# Side-chain replacements in a minibinder for phosphohistidine phosphatase

The target is a phosphohistidine phosphatase from Alphaproteobacteria.

Target sequence: MLTDLILFRHGKAVRPHEARDDFSRGLTPRGRLQAAAQASRLKEAGCDLQLALVSTALRAAETWDACRPVFPDAQVHLSRPLYLAAPSIYLNAAKTAKASRVMIIAHDPGLHELARSLMKGDTGQDRGQTSLREHLPTSGVAWFCADPEASSGFKLKQFWAPEPVSA

Starting binder sequence: MSLTKAQLYREMQELGNLLTYKELKEYGDNLKDKELKRVFEKYLEYINDDDGYEKATIKDIKIVIEILKQAYKEIKQ

Co-folded model of the target and the binder:
Amino acid sequence: MLTDLILFRHGKAVRPHEARDDFSRGLTPRGRLQAAAQASRLKEAGCDLQLALVSTALRAAETWDACRPVFPDAQVHLSRPLYLAAPSIYLNAAKTAKASRVMIIAHDPGLHELARSLMKGDTGQDRGQTSLREHLPTSGVAWFCADPEASSGFKLKQFWAPEPVSA
Amino acid sequence: MSLTKAQLYREMQELGNLLTYKELKEYGDNLKDKELKRVFEKYLEYINDDDGYEKATIKDIKIVIEILKQAYKEIKQ
Repeated sequence: MLTDLILFRHGKAVRPHEARDDFSRGLTPRGRLQAAAQASRLKEAGCDLQLALVSTALRAAETWDACRPVFPDAQVHLSRPLYLAAPSIYLNAAKTAKASRVMIIAHDPGLHELARSLMKGDTGQDRGQTSLREHLPTSGVAWFCADPEASSGFKLKQFWAPEPVSA
Repeated sequence: MSLTKAQLYREMQELGNLLTYKELKEYGDNLKDKELKRVFEKYLEYINDDDGYEKATIKDIKIVIEILKQAYKEIKQ
């Protein structure tokens, strides 16, 4: 049964003119550093990741490459259907995975729509909900926990936007 | 019920992905209508922007979708 769902928007990618197409846009050096730092924050906060579901777009795969050293025991599944997917695709993938603690590395707007949907009706203490409703940045991380009393079945545990990285 | 901004944005993303950046850029550079050209150039810019979705308007997304459909017909069909 899914108990933890981490929504991780891929890191900052190169500009379109620096790549052949959208699918092949990889991370900038800044994007790679921010993704690694966000993975470390998850680990330091007690995230014991079992499975990463990762879009096959290069920027998402490279985001996982930056996270992988922090989670050496986590399994990874690269999945083409997660590329630019609707929120229901992301949620269904996590719910049908055979793991309790699952991360999705993927894209806007579907990932942000899913985050907003999971927070619907959450009127408790602000754990980052206000900021997350407004924007899910690249390398932004939203950690949800299962909550049978929540209308969506989940509540936000933690949201982190990435820290700026010096040029 | 009309499509949401997010549904339209995803359609725009899917259509754009049928063409390479080079094809998109060249098509946009050859647009004769100045307003369509301006809107399409903004689209090419904000696909790399962290808040590109937030910046896009439904009006402009719909315009870009129609441009992309025509571009696909002219380039691939």

None of these binders has been made or assayed, and every structure and binding outcome is a computed prediction.

1. The first mutant combines Asp49Glu and Asp51Gly in a binder loop, and it scores about level with the starting sequence, which remains the working design. Asp49 has no steady partner, and the longer glutamate only grazes the target's Arg9 and Lys12. Position 51 brushes target His135 with or without a side chain. Between them, binder Asp50 shifts its salt bridge from target Lys12 to Arg9 and trades a hydrogen bond with Arg9 for one with the backbone of target Thr138. These exchanges may roughly cancel.

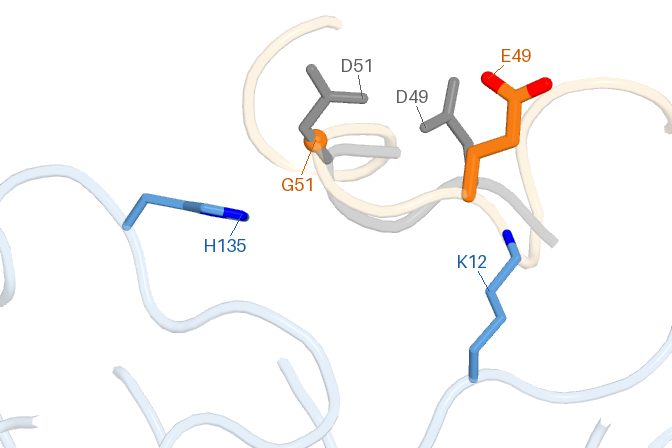
Asp49Glu and Asp51Gly near target Lys12 and His135, with old side chains in gray, new in orange and target residues in blue. These views use one predicted model apiece and draw its polar contacts as dashes; only those that persist from model to model count as bonds in the text.

2. Ile47Ala, in the same loop, makes no appreciable difference and is not kept. Isoleucine rests against target Pro16, whereas alanine only skims Pro16 and Arg25. The neighboring binder Asn48 gains hydrogen bonds to target Asp22 and Arg25, which may compensate for the lost nonpolar contact.

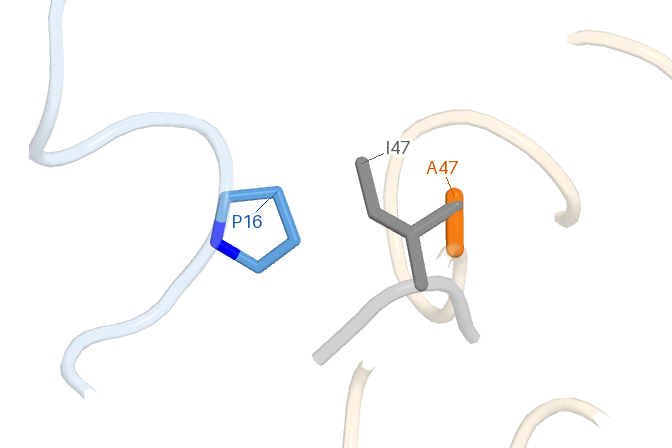
Ile47Ala beside target Pro16.

3. With Asp50Pro, the mutant scores far below the working design. The loop aspartate forms a salt bridge with target Lys12, lies against and hydrogen-bonds to Thr138, and uses its backbone to hydrogen-bond to Arg9. With proline, the binder can no longer be placed reliably on the target. Proline removes the charge and restricts the backbone, and either change could be responsible.

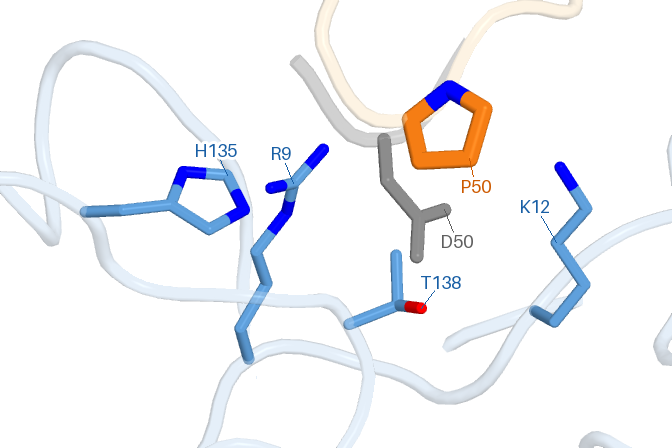
Asp50Pro overlaid on the working design's pose, with target Arg9, Lys12, His135 and Thr138.

4. Asp50Arg also falls far below the working design. Its bound arrangement is too uncertain for new contacts to be assigned. A long, positive side chain plausibly suits this site poorly, since it gives up the salt bridge and would face like charges on target Lys12 and Arg9.

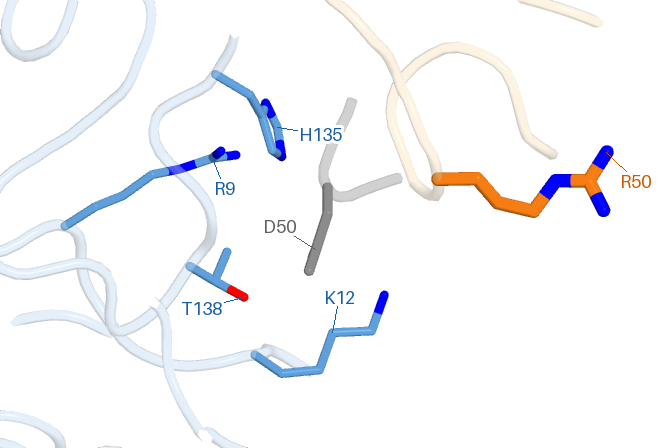
Asp50Arg superimposed on the working design's pose, near target Arg9, Lys12, His135 and Thr138.

5. Tyr21Arg and Asp50Trp together score far below the working design. Tyr21, in the binder's second helix, lies against target Pro16 and His17 and shares a backbone-to-backbone hydrogen bond with Arg20. The mutant replaces both this aromatic ring and the loop carboxylate, and no dependable model of the complex emerges. The other results at position 50 suggest that tryptophan could be enough to cause the drop, so the effect of Tyr21Arg is unresolved.

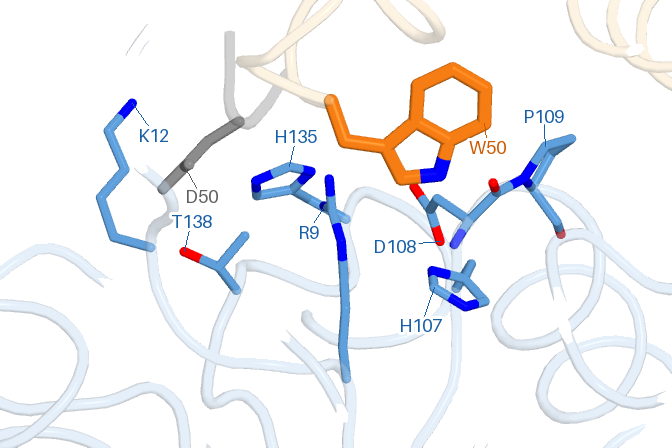
Asp50Trp laid onto the working design's pose, among target residues including Arg9, Lys12, His107 and Thr138.

6. Gln13Phe, in the first helix, puts the mutant below the working design. Glutamine contacts target Leu84 and hydrogen-bonds to the backbone of Asp108. Phenylalanine keeps the Leu84 contact and reaches target Asp22, but its ring cannot supply that bond, and binder Arg10 also loses touch with target Ala86. The added bulk apparently does not repay these losses.

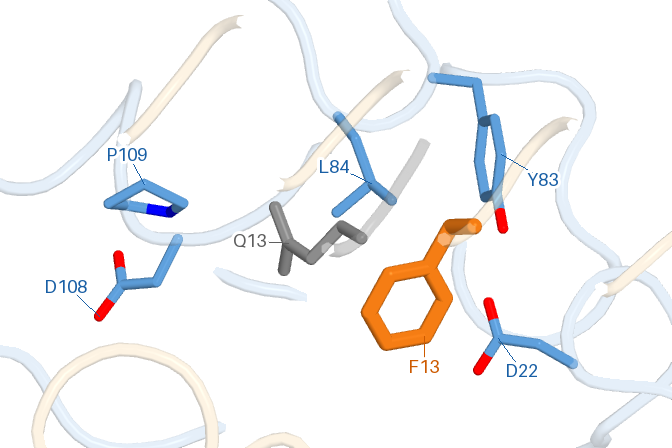
Gln13Phe with target Asp22, Tyr83, Leu84, Asp108 and Pro109.

7. The Asp50Tyr mutant scores far below the working design. Its position on the target is uncertain, so any explanation rests on what is removed. Tyrosine can form hydrogen bonds, but its large, neutral side chain is unlikely to stand in for a short carboxylate beside target Lys12 and Thr138.

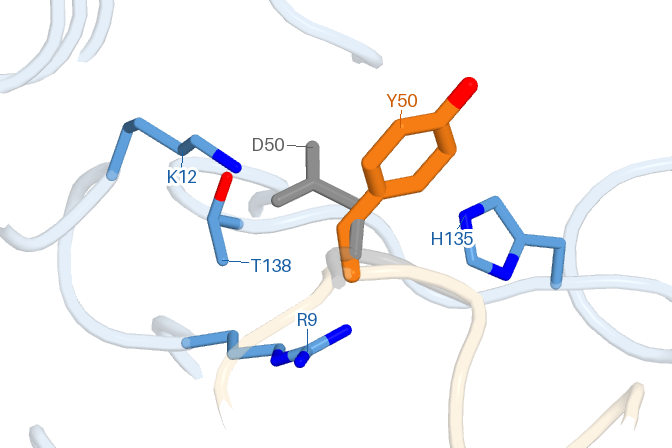
Asp50Tyr overlaid on the working design's pose, beside target Arg9, Lys12, His135 and Thr138.

8. Asp50His likewise lands far below the working design, again without a trustworthy bound structure. Histidine is polar and smaller than tyrosine, yet it offers target Lys12 no negative charge. The replacements at this position are consistent with a need for a compact acid, although they do not separate charge from shape.

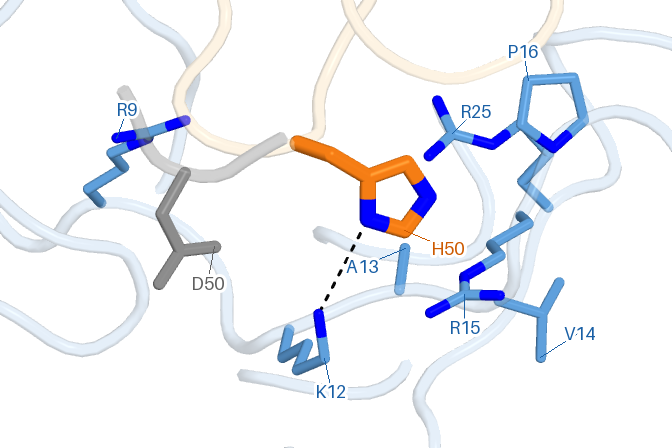
Asp50His with target residues including Arg9, Lys12, Arg15 and Arg25.

9. Glu14Gln and Tyr53Phe, made together, score above the working design, and both are carried forward. Position 14, in the first helix, has no steady target contact before or after, while the loop's aromatic ring at position 53 sits against target Pro109 in both models. The contacts therefore do not explain the gain. Removing a charge or offering the proline a less polar ring might help, but neither replacement can be credited alone.

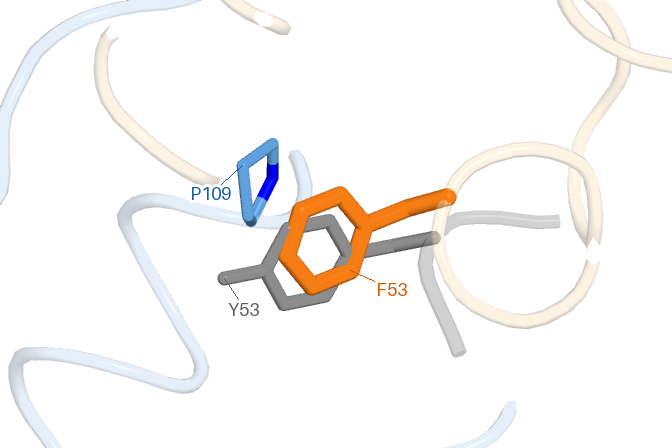
Tyr53Phe beside target Pro109.

10. Asn17Phe, in the first helix, scores far below the new working design. Asparagine both touches and hydrogen-bonds to target Tyr83, whereas phenylalanine keeps only the packing. Binder Tyr21 also gains contact with target Asp21 while losing His17 and its backbone bond to Arg20. A large ring at position 17 seems to disturb the adjoining part of the interface.

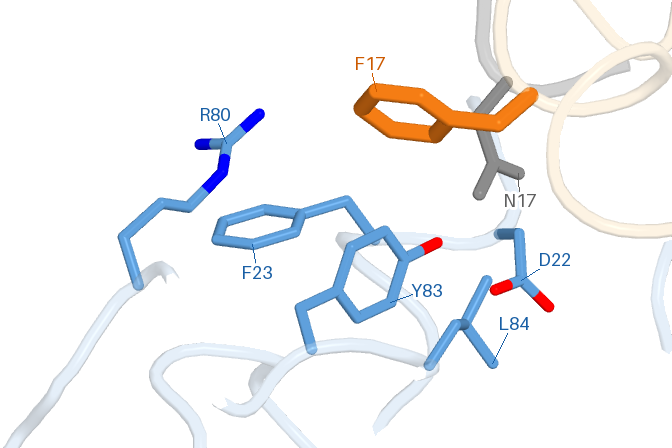
Asn17Phe among target Asp22, Phe23, Arg80, Tyr83 and Leu84.

11. Glu45Asp shortens a side chain in the third helix, and the mutant scores below the working design. Both residues hydrogen-bond through their backbone to target Arg15, so the differences lie elsewhere. The mutant loses links that the working design makes from binder Tyr21 to target Arg20, binder Asp49 to target Lys12, and binder Asp50 to target Ala13. These losses appear to outweigh new contacts made by binder Arg10, Gln13 and Asn48. Conserving a charge does not ensure that the surrounding interface is conserved.

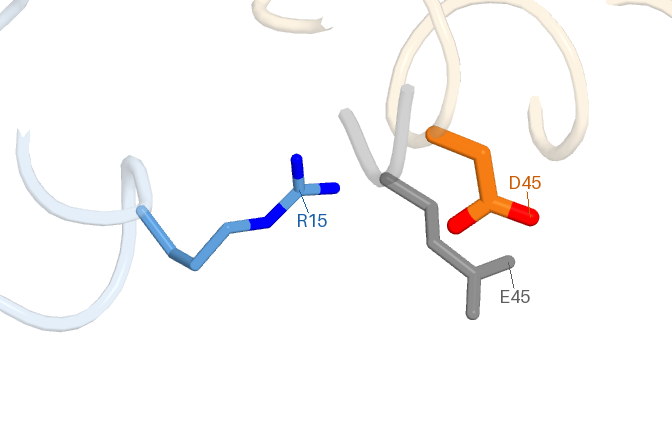
Glu45Asp beside target Arg15.

12. The loop replacement Asn48Met lifts the mutant above the working design and is retained. In the working design, the asparagine makes only glancing contact with target Pro16, Asp22 and Arg25. Methionine settles against Pro16, and the match between its flexible, nonpolar side chain and the proline ring is a likely source of the gain.

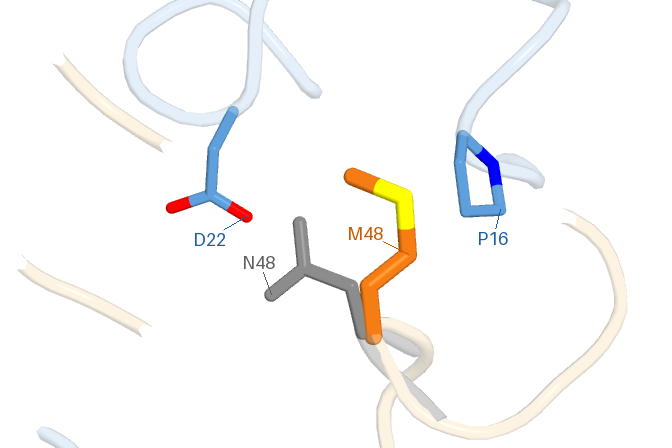
Asn48Met with target Pro16 and Asp22.

13. With Asn17Ser, the mutant scores above the working design and takes its place. Serine stays against target Tyr83 but gives up asparagine's hydrogen bond. Elsewhere, binder Arg10 gains contact with target Ala85, and binder Glu54 loses its packing against target His135. Taken with Asn17Phe, this suggests that small size matters more at position 17 than the hydrogen bond does.

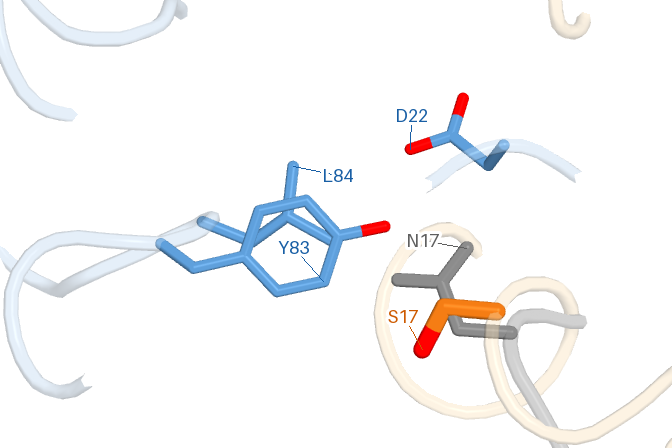
Asn17Ser near target Asp22, Tyr83 and Leu84.

14. Pairing Ser17Phe with Asp49Trp gives a mutant that scores below the working design. Phenylalanine contacts target Leu84 as well as Tyr83. Binder Asp49 by now forms salt bridges with target Lys12, Arg15 and Arg25, and tryptophan exchanges these for broader packing and hydrogen bonds to the backbone of target Ala13 and Val14. Binder Asp50 also cedes its Lys12 salt bridge to binder Asp51. The lost charge pairing may be costly, but phenylalanine at position 17 is unfavorable by itself in mutant 10, so the drop cannot be assigned to tryptophan.

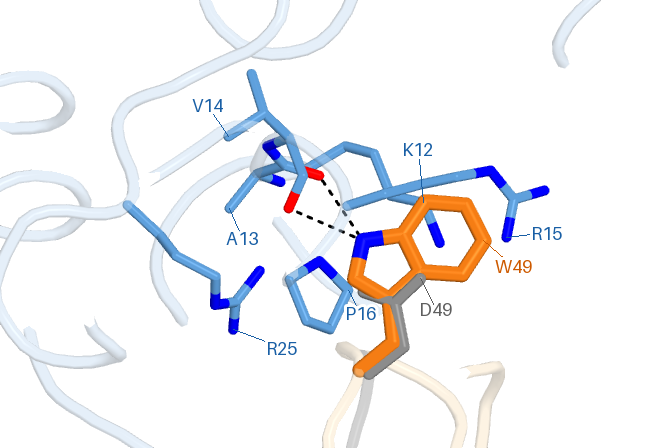
Asp49Trp with target Lys12, Ala13, Val14, Arg15, Pro16 and Arg25.

15. Arg10Lys, in the first helix, comes in below the working design. Arginine lies along target Ala85 and Ala86 and forms a salt bridge with Glu113, while lysine keeps only the Ala86 contact. Because the charge is unchanged, the difference probably reflects arginine's longer reach and broad guanidinium group.

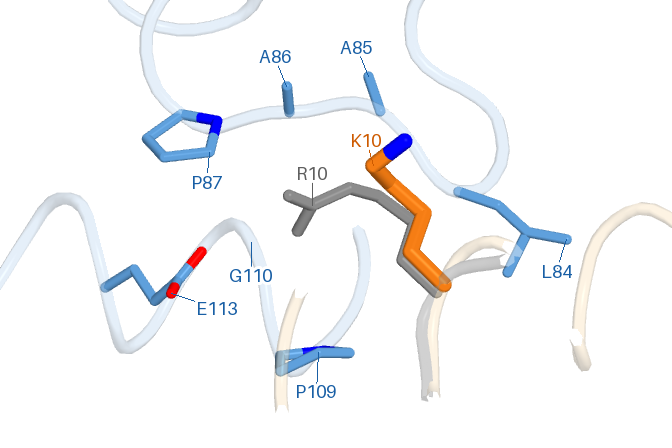
Arg10Lys among target residues including Ala85, Ala86, Pro109 and Glu113.

The best design of the series is mutant 13, which carries Glu14Gln, Asn17Ser, Asn48Met and Tyr53Phe. It scores far above the starting binder, and its interface is predicted with confidence.

Final binder sequence: MSLTKAQLYREMQQLGSLLTYKELKEYGDNLKDKELKRVFEKYLEYIMDDDGFEKATIKDIKIVIEILKQAYKEIKQ

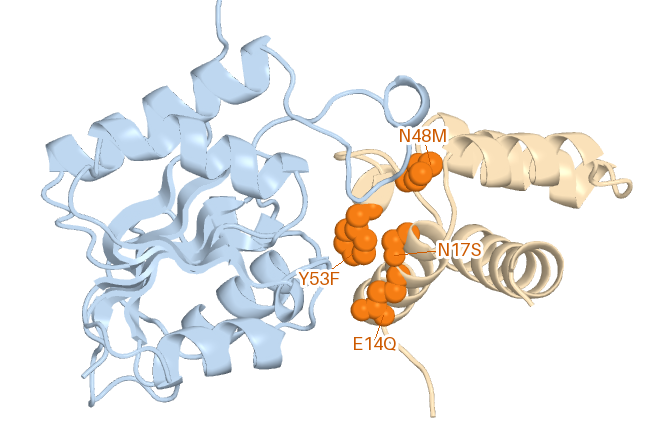
The whole final complex, with the target in pale blue, the binder in pale orange and side chains that differ from the start as orange spheres.

Against this target, the predictions favor an acidic binder loop facing the basic patch of Arg9, Lys12, Arg15 and Arg25. The clearest preference is for aspartate at binder position 50, where proline, arginine and aromatic rings are strongly disfavored. Binder Asp49 and Glu45 add salt bridges in the final model, and glutamate is preferred to the shorter aspartate at position 45. The target's prolines are met by largely nonpolar side chains: binder Met48 and Tyr21 cover Pro16, and binder Ala6, Tyr9 and Phe53 cover Pro109. Of these, only Met48 has its benefit isolated by a single replacement.

Along the binder's first helix, the predictions favor arginine over lysine at position 10 to reach target Glu113, glutamine at 13 to bond with the backbone of target Asp108, and a small residue such as serine at 17 against target Tyr83. Binder Gln14 also hydrogen-bonds to the backbone of target Leu84 in the final model, though its separate contribution is unknown. Phenylalanine at 13 or 17 is best avoided, since it is predicted to weaken binding even while it packs against the target.